Client: What does a binder face on the wall of an outer membrane beta-barrel protein from Geothrix?

Consultant: Mostly nonpolar side chains, with backbone groups that are already paired between strands. The problem is fitting helices against that curved, greasy sheet while accommodating the polar residues at its edges. All structures and binding effects here are computed, not measured.

Client: Here is the target: MMIRSTLRYLALGALLAGTSLVAQETQKTWTAGASLTSALDGLKEVTHNTTGFVVDFGYNGHLGNSTVPFRASLGYQYFPGSDHLGLKQSLTSFQVAGDIFIASPWTDLQFITGLSINKYKVKSEAAGLGSSTDNVKGPKFGARLGLEYRFTPAWSGQLLVQMTELGTDATRTTGINPSWVQAGVKFHF

And the starting 67-residue minibinder: DDDDDDAWAASAFRRLLELALSSADSKQDRQVFAAFRAIVEKMMDDDDDDFDEIIIYIIRSIIKLRR

This is the structural model for those sequences.
């Protein structure tokens, strides 16, 4: 059965409709979002915890003379630690991101690819010994990949994978590349 | 060597913001993306290790945009 070919033609139609939807959003240029995170790899080795959150604030534009949708955003990310062998480490980050949106086979769904610049702070708490907070030196970069689905003119849902670095300052955080999956909602206004 | 990848990423991000600025259709768009560029340059300052100071700078920059 040639169902896969039919789906590809529907995907091309959705791509054309997606560009029309981009043109319709000139009046709602701001976004405010909240997401829950699921820790991956080295982030989990630091925090020994799965869940954190992201709040963000963005502004939509476009790139070049083309209609490629673009969003610049500010994000605050908190990855609470859990106690592990008497030590609890929480990671906080502030992020500036730039995303481009690529049309998908479906009208209201767009693919996201982007870059981020991150500033990290690590809080360490040792049972009976107190706590300390360390600013990680220098900016840390990351890559962003995901999906955004527009439920209504004002609301969208987003699923995003972020892969960042923490270890370019080798004297403090060698070998740790914080990465996570996040899922959340955005309000467009 | 890892610093070369960071330099590449920094250059790509700056170019992205410059493209958004050059594509701005309105005064508001240009002001907002210029503010984002300023925030990015603040974050890339190697002498600034203070997380809280960067956040305060950003909050003040956002407040300026709404005036």

The first candidate changes the binder's leucine 19 to serine. What happens?

Consultant: Predicted binding is essentially unchanged, so the start remains the parent sequence. The leucine, in helix 1, only grazes the target. Serine touches target Leu63 and hydrogen-bonds to the Gly64 backbone, but binder Leu16 loses contacts, perhaps cancelling the gain.

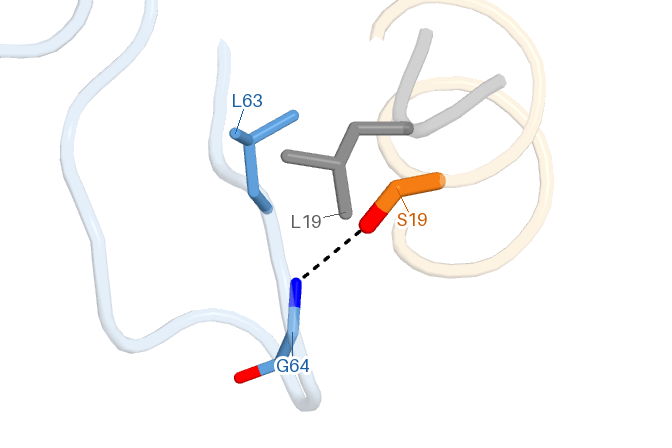
Leucine 19 to serine near target Leu63 and Gly64, with the old side chain gray, the new one orange and target residues blue. Here and below, any dashes link polar atoms that lie close in one sampled model; the description keeps to bonds found in a majority of the models.

Client: What about phenylalanine 33 to arginine?

Consultant: The calculation disfavors it. This helix 2 ring covers target Tyr59, Gly61, Phe70 and Ala72, whereas arginine just brushes Gly61 and His62. A charged group probably suits that nonpolar patch poorly.

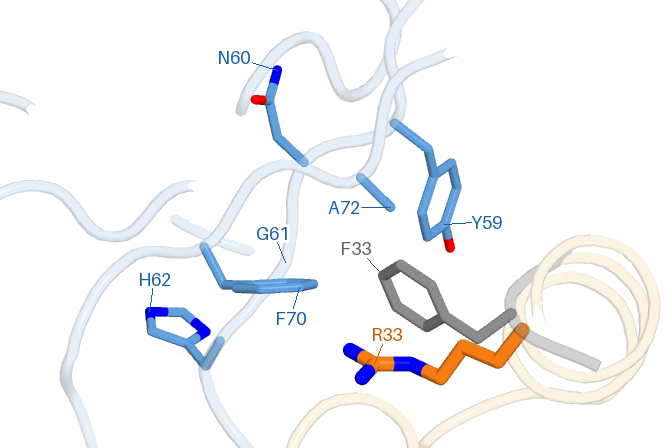
Phenylalanine 33 to arginine, with target Tyr59, Gly61, His62, Phe70 and Ala72.

Client: And methionine 44 to tyrosine?

Consultant: It is predicted to diminish binding. Both side chains reach target Ile117 from helix 2, but tyrosine trades Phe141 for Pro139. Binder Asp6 and Ala10 also leave target Phe141, suggesting that flexible methionine fits this corner better.

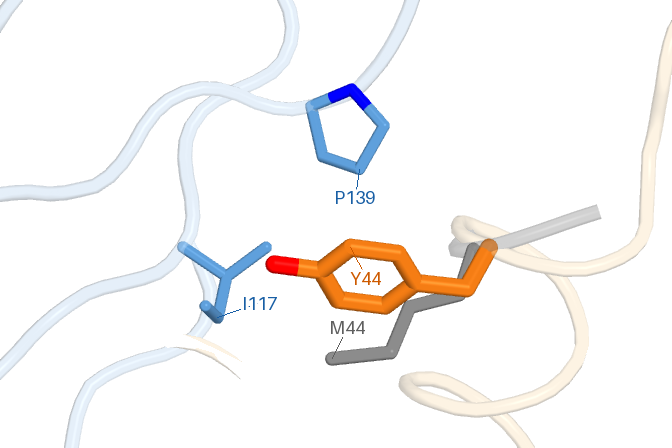
Methionine 44 to tyrosine by target Ile117 and Pro139, with the old binder overlaid on the new pose.

Client: Suppose we combine alanine 10 to isoleucine, aspartate 25 to proline, phenylalanine 36 to tryptophan and methionine 43 to phenylalanine.

Consultant: That candidate is disfavored by the calculation. The new helix 2 rings reach further, tryptophan to target Phe70 and Gly98, phenylalanine to Gln95 and Lys119. Yet binder Ser23 loses target His62. Wider coverage need not mean better fit, though no single mutation can be blamed.

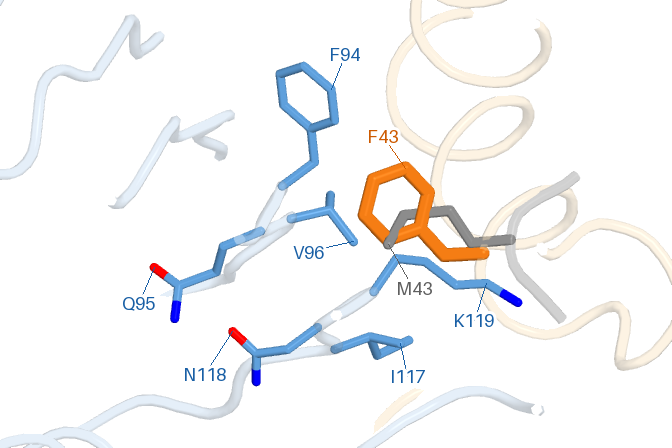
Methionine 43 to phenylalanine among target Phe94, Gln95, Val96, Ile117 and Lys119.

Client: How about phenylalanine 13 to lysine, leucine 17 to methionine, phenylalanine 36 to methionine and phenylalanine 51 to isoleucine?

Consultant: They are predicted to diminish binding sharply, and the binder cannot be placed reliably. Each helix loses a ring, including the one over target Thr92, Ser93 and Phe94. Lysine also brings charge to the position facing target Val96 and Ile117. Any of these could contribute.

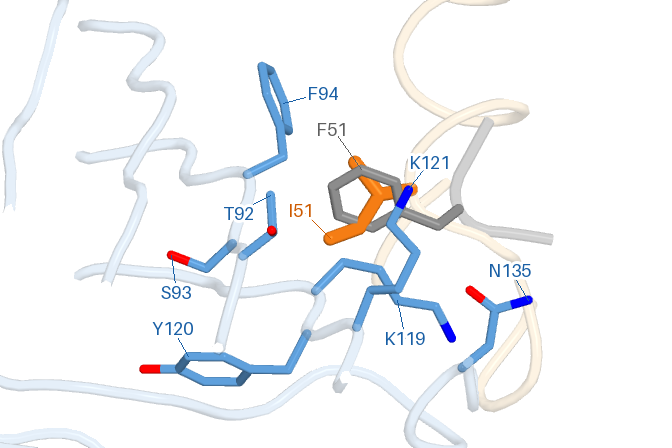
Phenylalanine 51 to isoleucine, overlaid on the earlier design's pose, near target Thr92, Phe94, Lys119 and Lys121.

Client: And alanine 9 to serine, alanine 20 to histidine, phenylalanine 36 to tyrosine and aspartate 48 to glutamate?

Consultant: The calculation strongly disfavors them. Histidine and tyrosine hydrogen-bond to the backbones of target His62 and Ala97, respectively, but tyrosine gives up Leu74. Polar groups on this oily face may cost more than their bonds return.

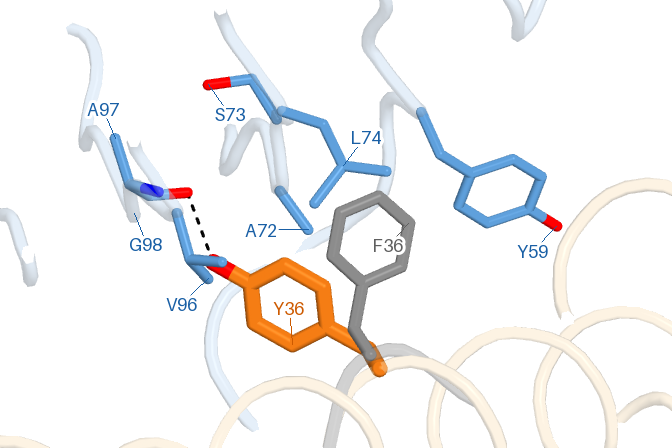
Phenylalanine 36 to tyrosine, with target Ala72, Ser73, Leu74, Val96 and Ala97.

Client: What does aspartate 48 to valine do?

Consultant: The calculation is indifferent, so the parent sequence stays. Either loop residue merely skims target Lys119, which may explain why the charge matters little.

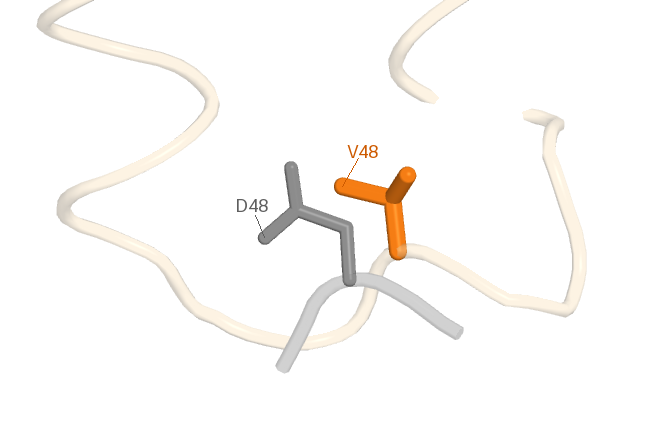
Aspartate 48 to valine, with no target residue near enough to draw.

Client: And aspartate 49 to isoleucine?

Consultant: This is predicted to boost binding and becomes the parent sequence. The loop gives up a salt bridge to target Lys119 and a backbone bond to Asn135. Instead, the backbones of binder Ile49 and Asp47 hydrogen-bond to target Lys119, and Asp47 pairs with the target Gly138 backbone. The gain plausibly comes from reseating the loop.

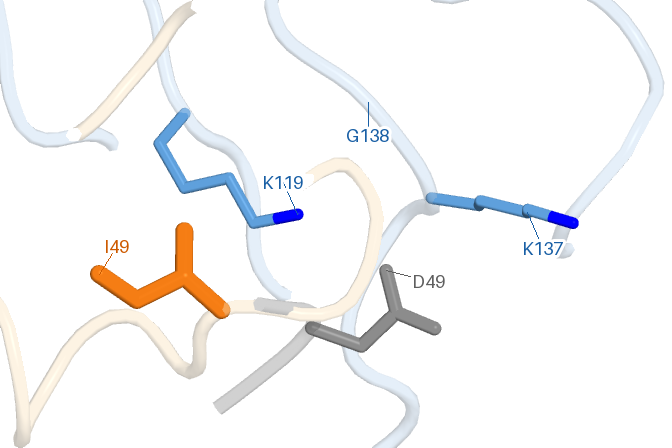
Aspartate 49 to isoleucine near target Lys119, Lys137 and Gly138.

Client: On that parent sequence, what about phenylalanine 13 to asparagine?

Consultant: Predicted binding is greatly diminished. The helix 1 ring spans target Val96, Ala97, Leu115 and Ile117, while asparagine hardly reaches the surface. A small amide presumably leaves that nonpolar patch underfilled.

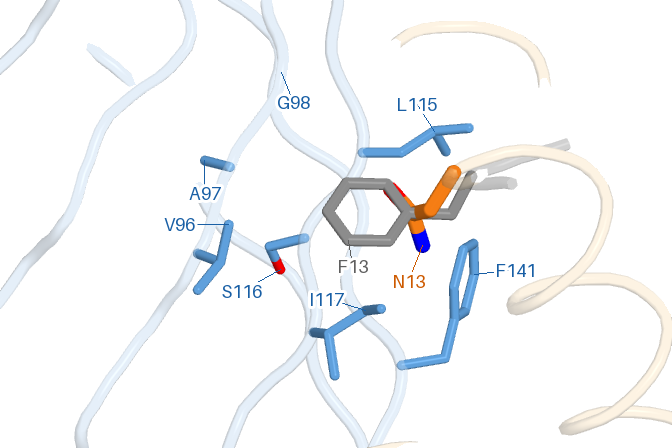
Phenylalanine 13 to asparagine, with target Val96, Ala97, Leu115 and Ile117.

Client: Take leucine 16 to phenylalanine, phenylalanine 36 to valine, isoleucine 49 to tyrosine and isoleucine 54 to leucine.

Consultant: The set is disfavored by the calculation. Positions 49 and 54 keep their contacts. The new phenylalanine gains target Leu115 but loses Leu63, Gly98 and Ile100, and valine retains only Ala72. Thinner coverage is a plausible cause.

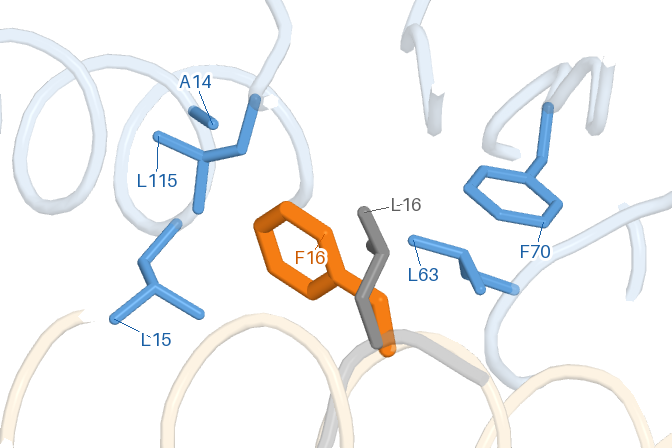
Leucine 16 to phenylalanine near target Leu63, Phe70 and Leu115, with the old binder overlaid on the new pose.

Client: And alanine 20 to serine?

Consultant: It is predicted to diminish binding severely. Both residues rest against target Phe70 from helix 1, so the contacts hardly explain so large a drop. Burying a hydroxyl, or weakening the helix, might.

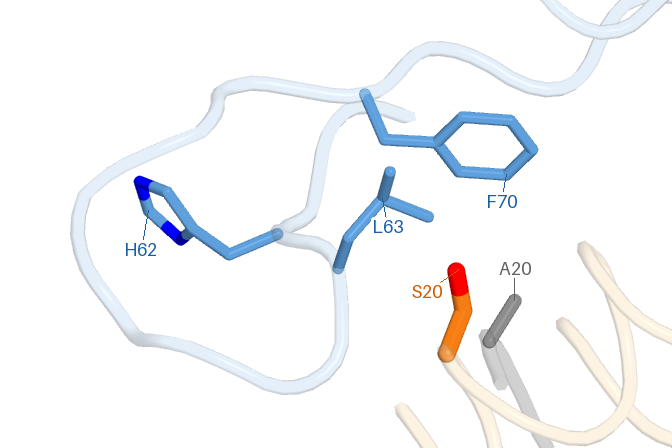
Alanine 20 to serine beside target His62, Leu63 and Phe70.

Client: What of phenylalanine 13 to leucine, leucine 19 to glycine, phenylalanine 36 to histidine and aspartate 52 to glutamate?

Consultant: The calculation heavily disfavors this candidate, and the pose shifts. Leucine and histidine both lose target Val96, and glutamate drops the salt bridge to target Lys121. Glycine may also loosen helix 1, but these effects cannot be separated.

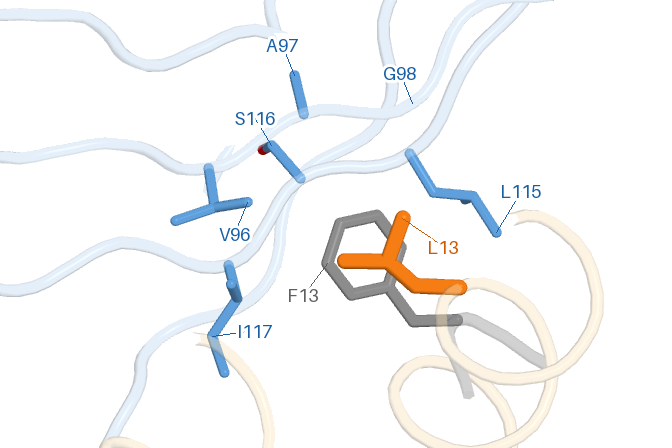
Phenylalanine 13 to leucine, with target Val96, Leu115, Ser116 and Ile117.

Client: And phenylalanine 13 to methionine, serine 23 to glutamine, glutamine 28 to methionine and phenylalanine 33 to alanine?

Consultant: Together they are predicted to diminish binding greatly. Met13 misses target Val96 and Ala97, Met28 cannot keep the hydrogen bond to target Tyr59, and Ala33 makes no lasting contact. Losing both rings probably matters, given their single mutations.

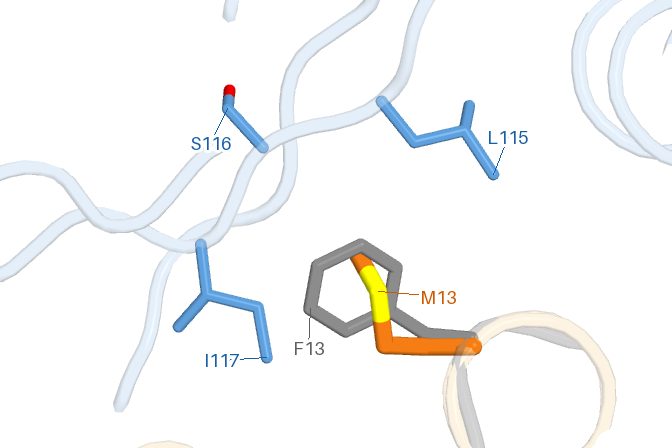
Phenylalanine 13 to methionine by target Leu115, Ser116 and Ile117, with the old binder overlaid on the new pose.

Client: How do alanine 9 to methionine, serine 23 to asparagine, glutamine 31 to lysine and isoleucine 58 to valine fare?

Consultant: They are favored by the calculation, giving a new parent sequence. Methionine in helix 1 keeps target Phe141 and adds Leu115. Asparagine touches only target Gly64, valine keeps Phe94 but loses Leu74, and position 31 stays off the interface. The added nonpolar contact may help, but credit belongs to the group.

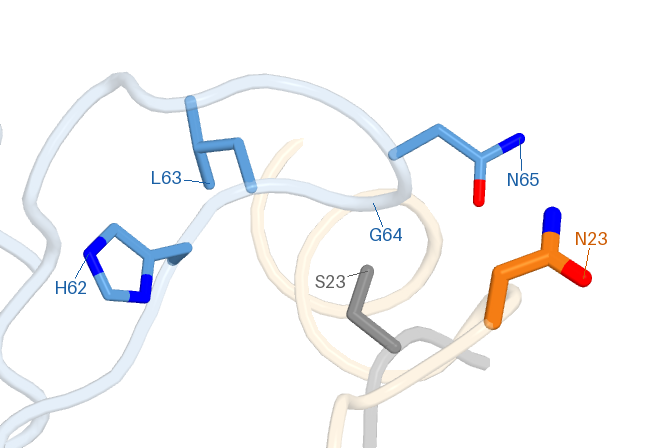
Serine 23 to asparagine near target His62, Leu63, Gly64 and Asn65.

Client: What does phenylalanine 13 to asparagine do in this background?

Consultant: It is again predicted to diminish binding, though less steeply. Asparagine holds target Leu115 and Ile117 but loses Val96, Ala97 and Ser116. Binder Met9 also leaves target Leu115, so the ring may support its neighbors.

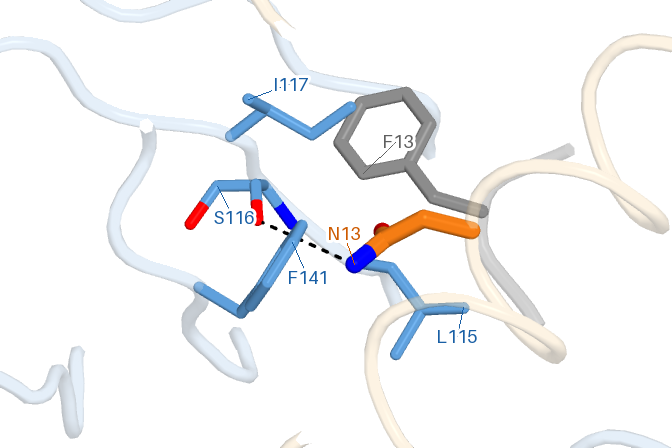
Phenylalanine 13 to asparagine near target Leu115, Ile117 and Phe141, with the old binder overlaid on the new pose.

Client: Consider phenylalanine 36 to asparagine, methionine 43 to phenylalanine, aspartate 47 to histidine and isoleucine 56 to valine.

Consultant: The calculation strongly disfavors them and finds no dependable arrangement. Replacing the ring over target Ala72, Leu74 and Val96 with an amide is one suspect, but the positions facing target Phe94 and Gly138 change too.

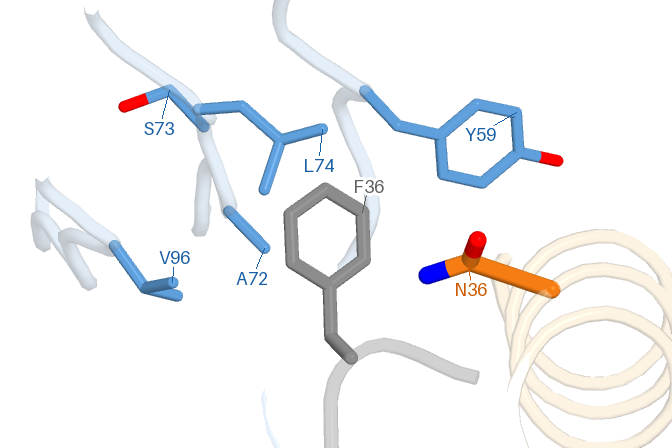
Phenylalanine 36 to asparagine, overlaid on the earlier design's pose, with target Ala72, Leu74 and Val96.

Client: And alanine 10 to lysine, valine 40 to isoleucine, methionine 44 to tyrosine and aspartate 52 to leucine?

Consultant: Predicted binding is much diminished. Lysine and tyrosine both lose target Phe141, and isoleucine loses Ile117. The tyrosine is disfavored alone, and the others may compound it.

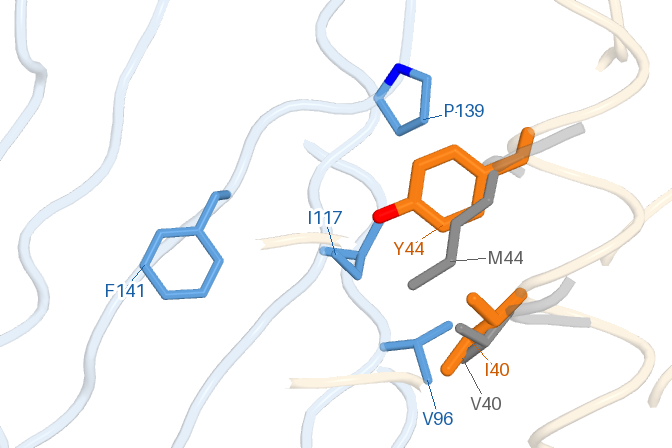
Methionine 44 to tyrosine and valine 40 to isoleucine, with target Val96, Ile117, Pro139 and Phe141.

Client: Which design comes out best?

Consultant: The one carrying Met9, Asn23, Lys31, Ile49 and Val58. It is predicted to bind far better than the start, with a confidently modelled interface.

Its sequence is: DDDDDDAWMASAFRRLLELALSNADSKQDRKVFAAFRAIVEKMMDDDDIDFDEIIIYVIRSIIKLRR

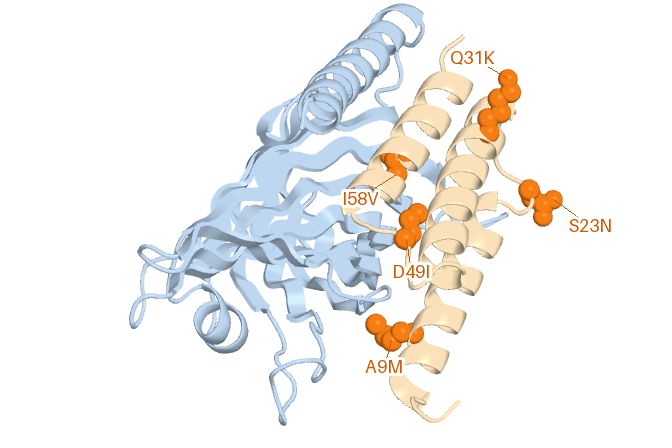
The final complex, with the target pale blue, the binder pale orange and side chains that differ from the start as orange spheres.

Client: So what does this target want?

Consultant: The predictions favor broad nonpolar coverage. Keep binder Phe13 over target Val96, Leu115 and Ile117, and binder Phe33 over target Tyr59 and Phe70. Binder Phe36 and Phe51 also look important, though they change only alongside other mutations. On the binder, the predictions also favor small, nonpolar Ala20 against target Phe70, flexible Met44 against target Phe141, and Ile49 in a loop whose backbone meets target Lys119 and Gly138. Binder positions 19 and 48 appear more tolerant. Avoid charged or polar replacements over the greasy strands, and do not assume that a bigger ring or an extra hydrogen bond improves predicted binding.